Side-chain requirements for a nanobody directed at cyanate hydratase

The site considered here on cyanate hydratase poses a problem of mixed chemistry. Leucine and alanine side chains, mostly on helices, lie among charged and polar groups, so a binder must cover nonpolar surface without stranding the hydrogen-bonding partners around it. All structures and binding outcomes below are computational estimates, and none has been measured.

Target sequence: MISSREQVTQFILAEKVRRNLKWTEVASALGQSKEWVTAACLGQMQLTKPDAEQISLLFGLSDEACAWLQIAPHKSTSVIPSDPLLYRFYEVLGVYGPALKELIHEQFGDGIMSAWISQ

Starting nanobody sequence: QVQLVESGGGSVQAGGSLRLSCAASGSTSSIFLMGWFRQAPGKEREGVAALLPKLDITYYANSVKGRFTVSLDNAKNTVYLQMNSLKPEDTALYYCAAHVVRRIRPWEPEAYDYWGQGTQVTVSA

Here is the predicted structure of the unmutated complex.
């Protein structure tokens, strides 16, 4: 029995290690970007049924686990993470976030948050 | 562009073993999923096993789990189906198939782009 979305994430991570898979290989097999696949598998987004089924087929997930992939993730943390790499990203955004926002707005206008295209 | 040739079929008694081969040629680097299908007389074609060659991930129909094993020889571009503990109900024409679209649909015959001509497996009681 699966009682949380995090349990599905932990199973995926264990399977990735067991099979010696890289995120780039998973992304290539699914026809998705490595950033999207990694975030999806880490529980950072709600998946559509077709995408959840493809991830489930790749990692050997149960139907119950596949259903958990389709539930909106918990987005409650306001805590700066202790992981050194993630902490560095918070520092970078603190210093350059407003500048990056201005540059994105000049290229794409307000409301295009998923497009990180540099010229 | 991809050509598939099966071999290794034959007759065995129940409890016996056979190994089928599927040799791929042509644009083999484009293959995303390889599948084994079978069709018994008067029945619909059914999926038996499948393999994602680049990740070495395998799938098995429930009726063959624990008895059949799929494997790949990259050097020869050949996929094998090892069939152990064969039963009379395994009697069928066995097909090798391949598809190039990056979507995992192991059991849907219509998803496969290339097919072999089949090899007969007969299991007597």
């Amino acid at each position: 029995m699966i009682s949380s979305r995090e349990q599905v994430t932990q199973f995926i991570l264990a399977e990735k290690v067991r099979r010696n898979l890289k995120w780039t290989e998973v992304a290539s097999a699914l026809g998705q970007s490595k950033e999207w696949v990694t975030a999806a598998c880490l529980g950072q987004m709600q998946l559509t049924k077709p995408d959840a089924e493809q991830i489930s087929l790749l990692f050997g997930l149960s139907d119950e686990a596949c259903a958990w992939l389709q539930i909106a993730p918990h987005k409650s943390t306001s805590v700066i993470p202790s992981d050194p790499l993630l902490y560095r990203f918070y520092e970078v955004l603190g210093v350059y976030g407003p500048a990056l926002k201005e540059l994105i707005h000049e290229q794409f206008g307000d409301g295009i948050m998923s497009a990180w295209i540099s010229q | 562009q991809v050509q598939l040739v099966e071999s290794g079929g034959g007759s065995v008694q129940a409890g016996g073993s056979l190994r089928l081969s599927c040799a791929a040629s042509g644009s083999t680097s484009s293959i995303f999923l390889m599948g084994w299908f079978r069709q018994a007389p008067g029945k619909e074609r059914e999926g038996v096993a499948a393999l994602l060659p680049k990740l070495d991930i395998t799938y098995y129909a429930n009726s063959v789990k624990g008895r059949f094993t799929v494997s790949l020889d990259n050097a020869k571009n050949t996929v094998y189906l090892q069939m152990n503990s064969l039963k009379p109900e395994d009697t069928a024409l066995y097909y090798c198939a391949a598809h190039v679209v990056r979507r995992i649909r192991p059991w849907e015959p219509e998803a496969y782009d290339y097919w072999g001509q089949g090899t007969q497996v007969t299991v007597s009681a």

Residues are numbered sequentially along each chain, not by an antibody scheme, and belong to the binder unless assigned to the target. Each variant is made from and compared with the parent sequence, the best design up to that point.

1. The first variant carries Phe32Asn in CDR1 with Arg103Lys and Glu110Ser in CDR3. Phe32 rests on target Ala29, Arg103 lies against target Gln54, and Glu110 has no lasting contact. Predicted binding is improved, and this becomes the parent sequence. Asn32 stays against target Ala29 and adds a hydrogen bond to its backbone, Lys103 remains on target Gln54, and Ser110 stays clear. Arg102 gains a backbone hydrogen bond with target Gly31, and Ile104 reaches target Leu30. An amide can satisfy a backbone group where a phenyl ring cannot, which may help, although no edit is tested alone.

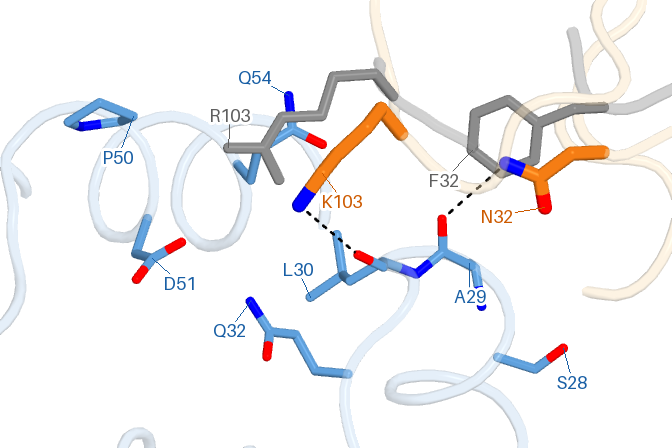
Arg103Lys and Phe32Asn near target Ala29 and Gln54, with old side chains in gray, new ones in orange and target residues in blue. These views use one predicted model apiece and draw its polar contacts as dashes; only those that persist from model to model count as bonds in the text.

2. Asp56Ser in CDR2 is combined with Arg102Lys and Pro106Asp in CDR3. Arg102 hydrogen-bonds to target Ser28 and Gly31, while Asp56 and Pro106 only graze target Arg19 and Leu57, respectively. The variant has much weaker predicted binding and no reliable placement on the target. Losing the guanidinium group may matter, as may exchanging a rigid proline for a charge beside a leucine.

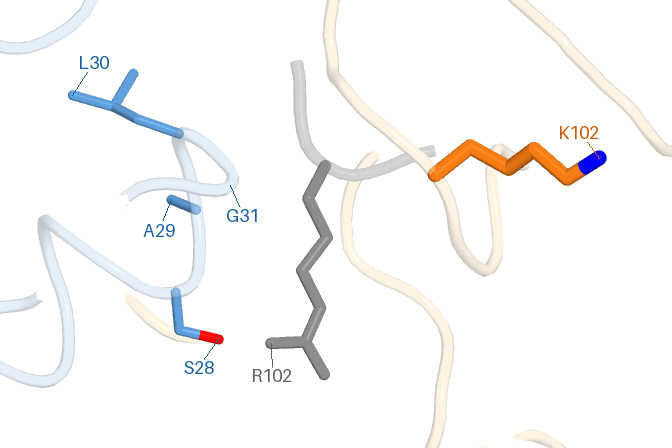
Arg102Lys, with the variant superimposed on the parent's pose, beside target Ser28 and Gly31.

3. The next edits are Lys54Pro in CDR2 and Ile104Leu. Lys54 makes no steady contact, whereas Ile104 sits on target Leu30 and Leu58 and hydrogen-bonds through its backbone to target Gln54. Predicted binding is sharply reduced, and no dependable complex emerges. Leucine preserves nonpolar character, so the likelier cause is the proline, which could distort CDR2.

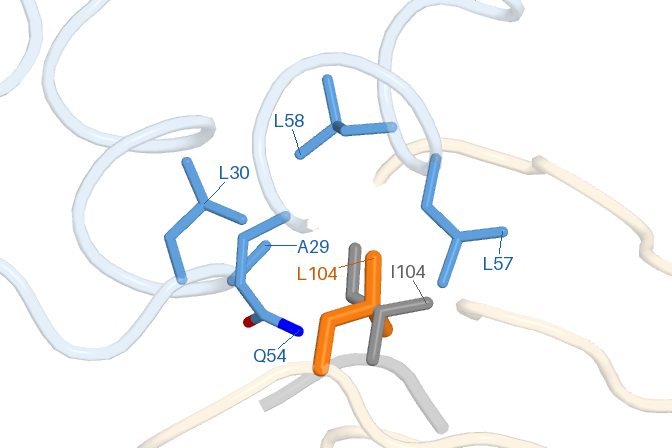
Ile104Leu among target Leu30, Gln54, Leu57 and Leu58.

4. Asp56Glu, Ile57Thr and Arg102Ser are made together. Asp56 brushes target Arg19, Ile57 lies against target Arg19 and Leu58, and Arg102 engages target Ser28 and Gly31. Here predicted binding is far weaker. Thr57 hydrogen-bonds to target Arg19 but leaves Leu58, and Glu56 makes no steady contact. Ser102 bonds to the backbone of target Ser28 and Gly31 without packing against the latter, and Asn32 loses its packing on target Ala29. The new polar contacts apparently fail to repay the lost packing.

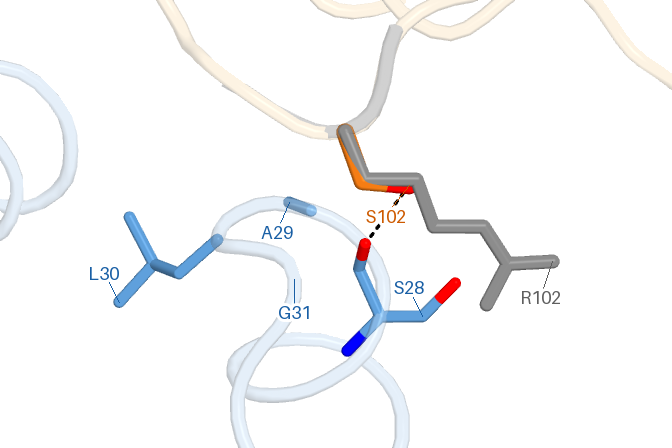
Arg102Ser beside target Ser28, Ala29 and Gly31.

5. This variant carries Asn32Tyr, Ile57Lys and Arg102Lys, replacing the residues that meet target Ala29, target Arg19 and Leu58, and target Ser28 and Gly31, respectively. The result is a large reduction in predicted binding. Tyr32 keeps the contacts of the asparagine, but Lys57 only skims the surface, and Lys102 bonds to the backbone of target Ser28 while losing Gly31. Ile104 gives up target Leu30 and packs against Gln54, and Leu55 gains target Ala29. A positive charge probably suits neither the arginine nor the leucine facing position 57.

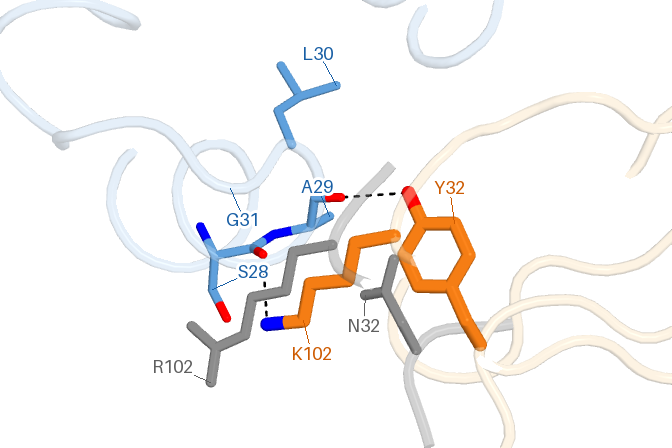
Arg102Lys and Asn32Tyr near target Ser28, Ala29 and Gly31.

6. Tyr59Ile in CDR2 accompanies Lys103Ser and Ile104Leu. Tyr59 lies against target Leu57 and hydrogen-bonds to its backbone, Lys103 rests on target Gln54, and Ile104 covers target Leu30 and Leu58. Predicted binding is greatly reduced, leaving no credible pose. Isoleucine lacks the tyrosine hydroxyl and serine lacks the reach of lysine, so either loss could be responsible.

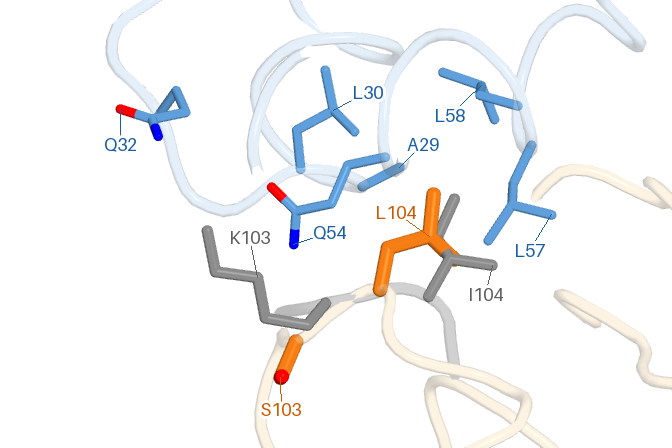
Ile104Leu and Lys103Ser near target Leu30, Gln54 and Leu58.

7. Asn32Phe and Tyr59Phe alter residues that hydrogen-bond to the backbone of target Ala29 and Leu57, respectively. With both edits, predicted binding is much weaker, and the nanobody cannot be placed with confidence. Neither phenyl ring can donate a hydrogen bond. Since the starting design forms a modelled complex with Phe32, suspicion falls especially on the missing Tyr59 hydroxyl.

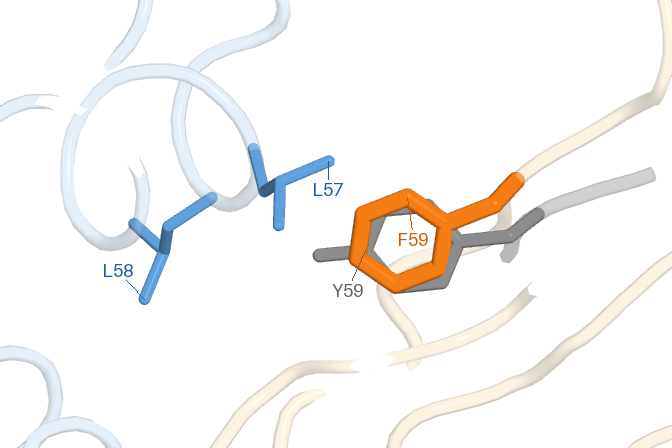
Tyr59Phe beside target Leu57 and Leu58.

8. Ile57Leu is paired with Lys103Gln. The isoleucine contacts target Arg19 and Leu58, and the lysine contacts target Gln54. Predicted binding is markedly reduced. The new leucine keeps the same partners, but Gln103 only brushes target Ala29 and Gln54. Looser packing at position 103 may contribute, although so small a change in contacts hardly explains the size of the loss.

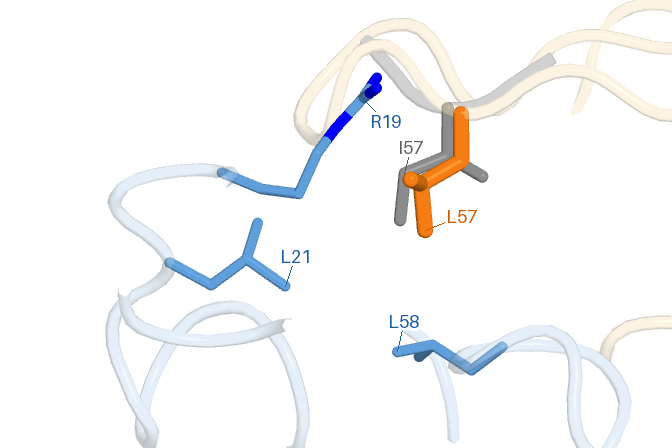
Ile57Leu beside target Arg19, Leu21 and Leu58.

9. Arg102Phe, Ile104Ser and Pro106Leu all fall in CDR3. Arg102 bonds to target Ser28 and Gly31, Ile104 covers target Leu30 and Leu58, and Pro106 lightly touches target Leu57. This combination gives far weaker predicted binding, with no trustworthy pose. It plausibly inverts the pattern the site needs, putting a nonpolar ring at the polar edge and a small hydroxyl against leucines.

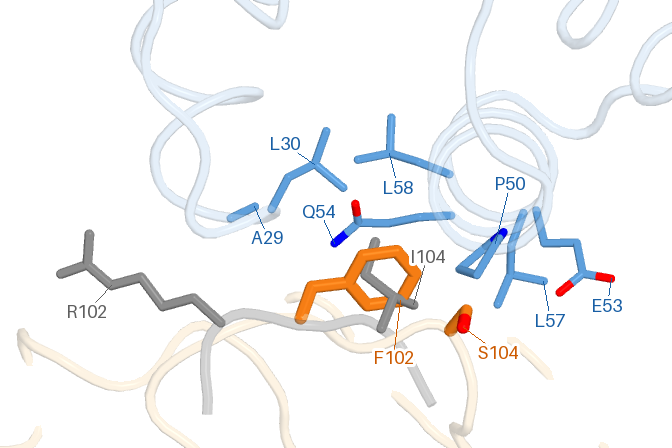
Arg102Phe and Ile104Ser near target Ala29, Leu30, Gln54 and Leu58.

10. Arg102Lys now comes with Ile104Gly and Arg105Met. Arg102 and Ile104 hold the contacts just described, and Arg105 makes glancing contact with target Gln54. Predicted binding is severely reduced, and no convincing complex forms. Glycine removes the side chain that covers the target leucines and may also loosen the loop, though the other edits could share in the loss.

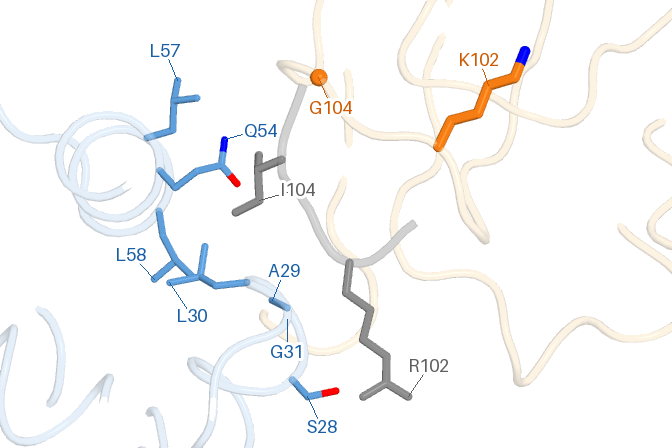
Ile104Gly and Arg102Lys, with the variant superimposed on the parent's pose, near target Ser28, Leu30, Gly31 and Leu58.

11. Leu33Met in CDR1 joins His99Leu and Ile104Leu in CDR3. Of the old residues only Ile104 has steady contacts, with target Leu30, Gln54 and Leu58. Predicted binding is stronger, and the variant is adopted as the parent sequence. Leu104 retains these contacts and adds target Leu57, against which Pro106 now also settles, while Arg102 loses its bond to target Ser28. Met33 and Leu99 remain off the interface. Leucine branches farther from the backbone and may fit this patch better, or the other edits may adjust the loops. Its presence here suggests that the accompanying edits caused the losses in variants 3 and 6.

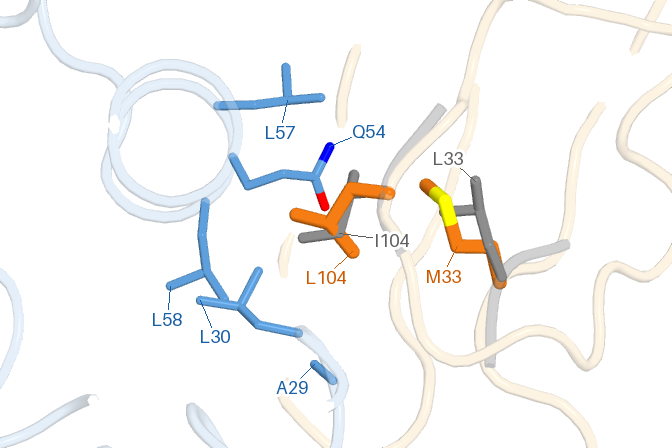
Ile104Leu and Leu33Met, with target Leu30, Gln54, Leu57 and Leu58.

12. Leu55Tyr and Ile57Val both alter CDR2, where Leu55 lies against target Leu21 and Glu25, and Ile57 against target Arg19 and Leu58. The pair leaves predicted binding greatly reduced and the pose unresolved. A larger ring at one position and a shorter chain at the other may spoil a close aliphatic fit.

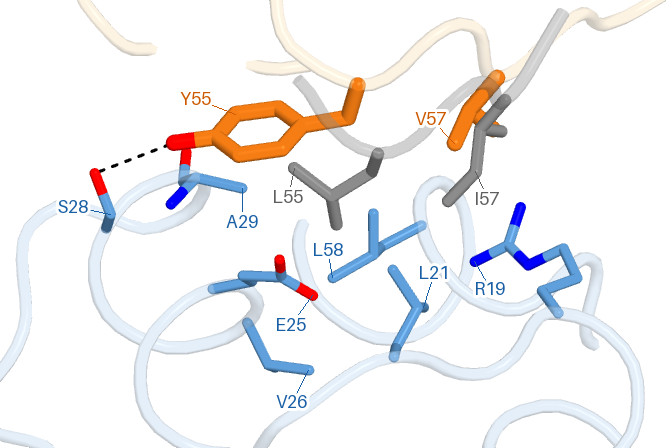
Leu55Tyr and Ile57Val near target Arg19, Leu21, Glu25 and Leu58.

13. Ser29Asp in CDR1 and Pro53Val in CDR2 replace residues with no sustained target contact. Predicted binding is improved, and both edits pass into the parent sequence. Neither new residue contacts the target steadily, but Leu52 now meets target Ala29 and Leu58, and Leu55 reaches target Leu58. Removing the proline may let CDR2 settle closer to the helices, although a contribution from Asp29 cannot be excluded.

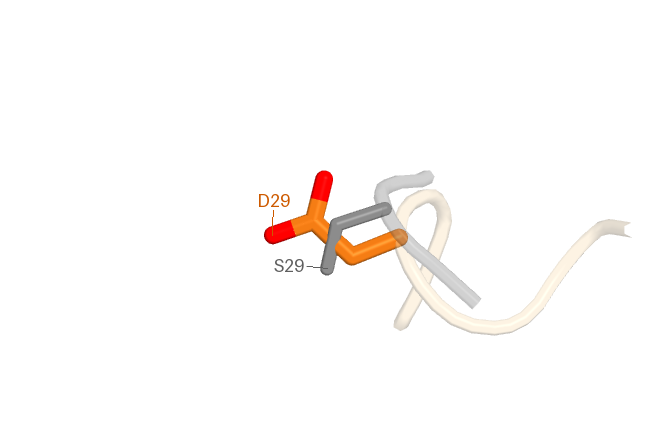
Ser29Asp, with no target residue near enough to be drawn.

14. Asn32Gln, Tyr59Met and Arg102Gln change residues that hydrogen-bond to the backbone of target Ala29, Leu57 and Gly31, respectively. Much weaker predicted binding follows, with no reliable pose. Lengthening the amide, removing the hydroxyl and neutralizing position 102 could each disturb these anchors.

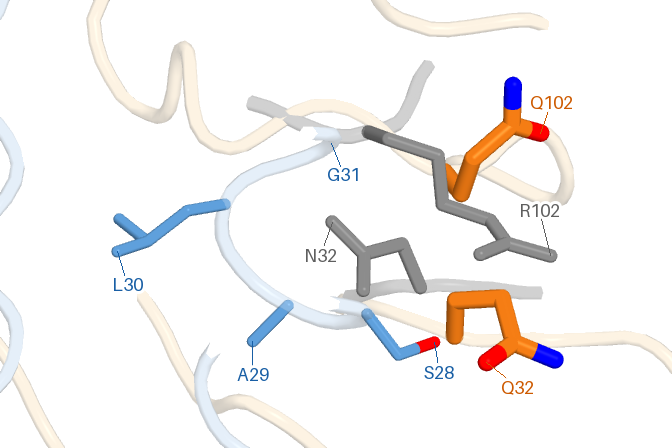
Arg102Gln and Asn32Gln near target Ser28, Ala29 and Gly31.

15. Met33Ile is combined with Arg102Lys. Met33 lies off the interface, and Arg102 shares a backbone hydrogen bond with target Gly31. Predicted binding is substantially reduced. Lys102 keeps that bond and Ile33 makes no steady contact, yet Asn32 loses its bond to target Ala29, and Leu52 and Leu55 both leave target Leu58. The effect therefore seems indirect, with either edit perhaps shifting the loops.

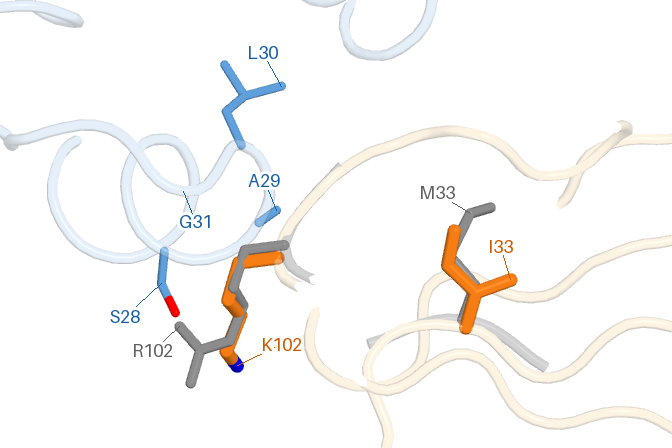
Arg102Lys and Met33Ile, with target Ser28, Ala29 and Gly31.

16. Leu55Val, Tyr59Thr and Leu104Val are introduced together. Leu55 touches target Leu21, Glu25 and Leu58, Tyr59 holds target Leu57, and Leu104 spans target Ala29, Leu30, Leu57 and Leu58. Predicted binding is far weaker, and no confident arrangement is found. All the replacements are shorter and branched near the backbone, so they probably fall short of their partners.

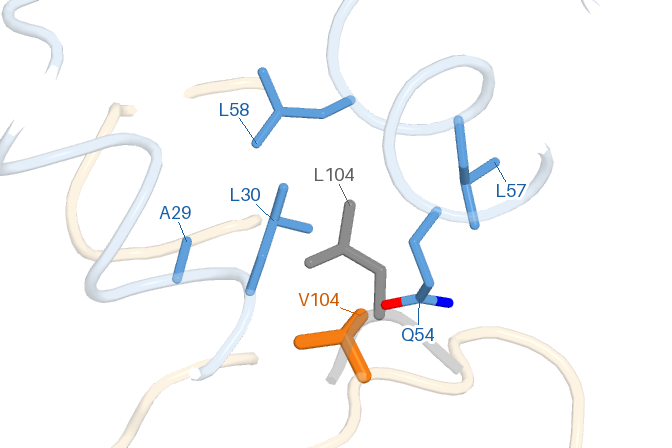
Leu104Val, with the variant superimposed on the parent's pose, among target Ala29, Leu30, Leu57 and Leu58.

The best design is variant 13, which carries Ser29Asp, Phe32Asn, Leu33Met, Pro53Val, His99Leu, Arg103Lys, Ile104Leu and Glu110Ser. Its predicted binding is much stronger than that of the starting nanobody, although the modelled interface is only moderately confident.

Final nanobody sequence: QVQLVESGGGSVQAGGSLRLSCAASGSTDSINMMGWFRQAPGKEREGVAALLVKLDITYYANSVKGRFTVSLDNAKNTVYLQMNSLKPEDTALYYCAALVVRKLRPWEPSAYDYWGQGTQVTVSA

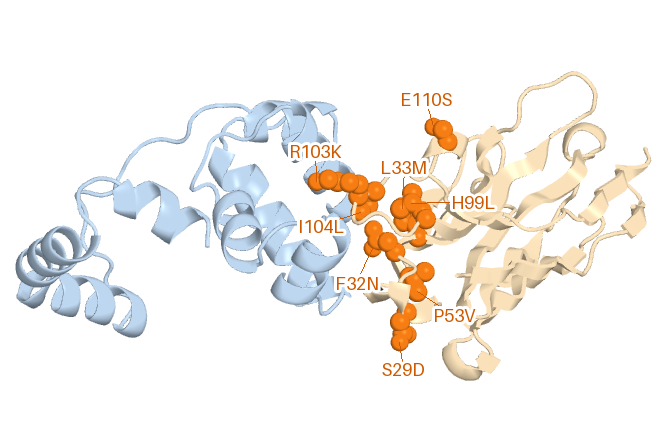
The whole final complex, with the target in pale blue, the binder in pale orange and the side chains that differ from the start as orange spheres.

The predictions favor an aliphatic center ringed by hydrogen bonds to the target backbone. Leu104 covers target Ala29, Leu30, Leu57 and Leu58 while its backbone bonds to target Gln54. Leu52, Leu55 and Ile57 converge on target Leu58, and Pro106 rests on target Leu57. Around them, the favored residues are a short amide at position 32 for target Ala29, tyrosine at 59 for target Leu57, arginine at 102 beside target Gly31, and lysine at 103, which bonds to the backbone of target Leu30 and lies against Gln54. Residues outside the interface also appear able to improve this fit.

The predictions disfavor small residues at position 104, polar or charged ones at 57, and possibly proline at 54. Every variant that replaces Leu55, Ile57, Tyr59 or Arg102, even conservatively, has much weaker predicted binding. Because edits always come in groups, these preferences are inferences from recurring patterns rather than isolated effects.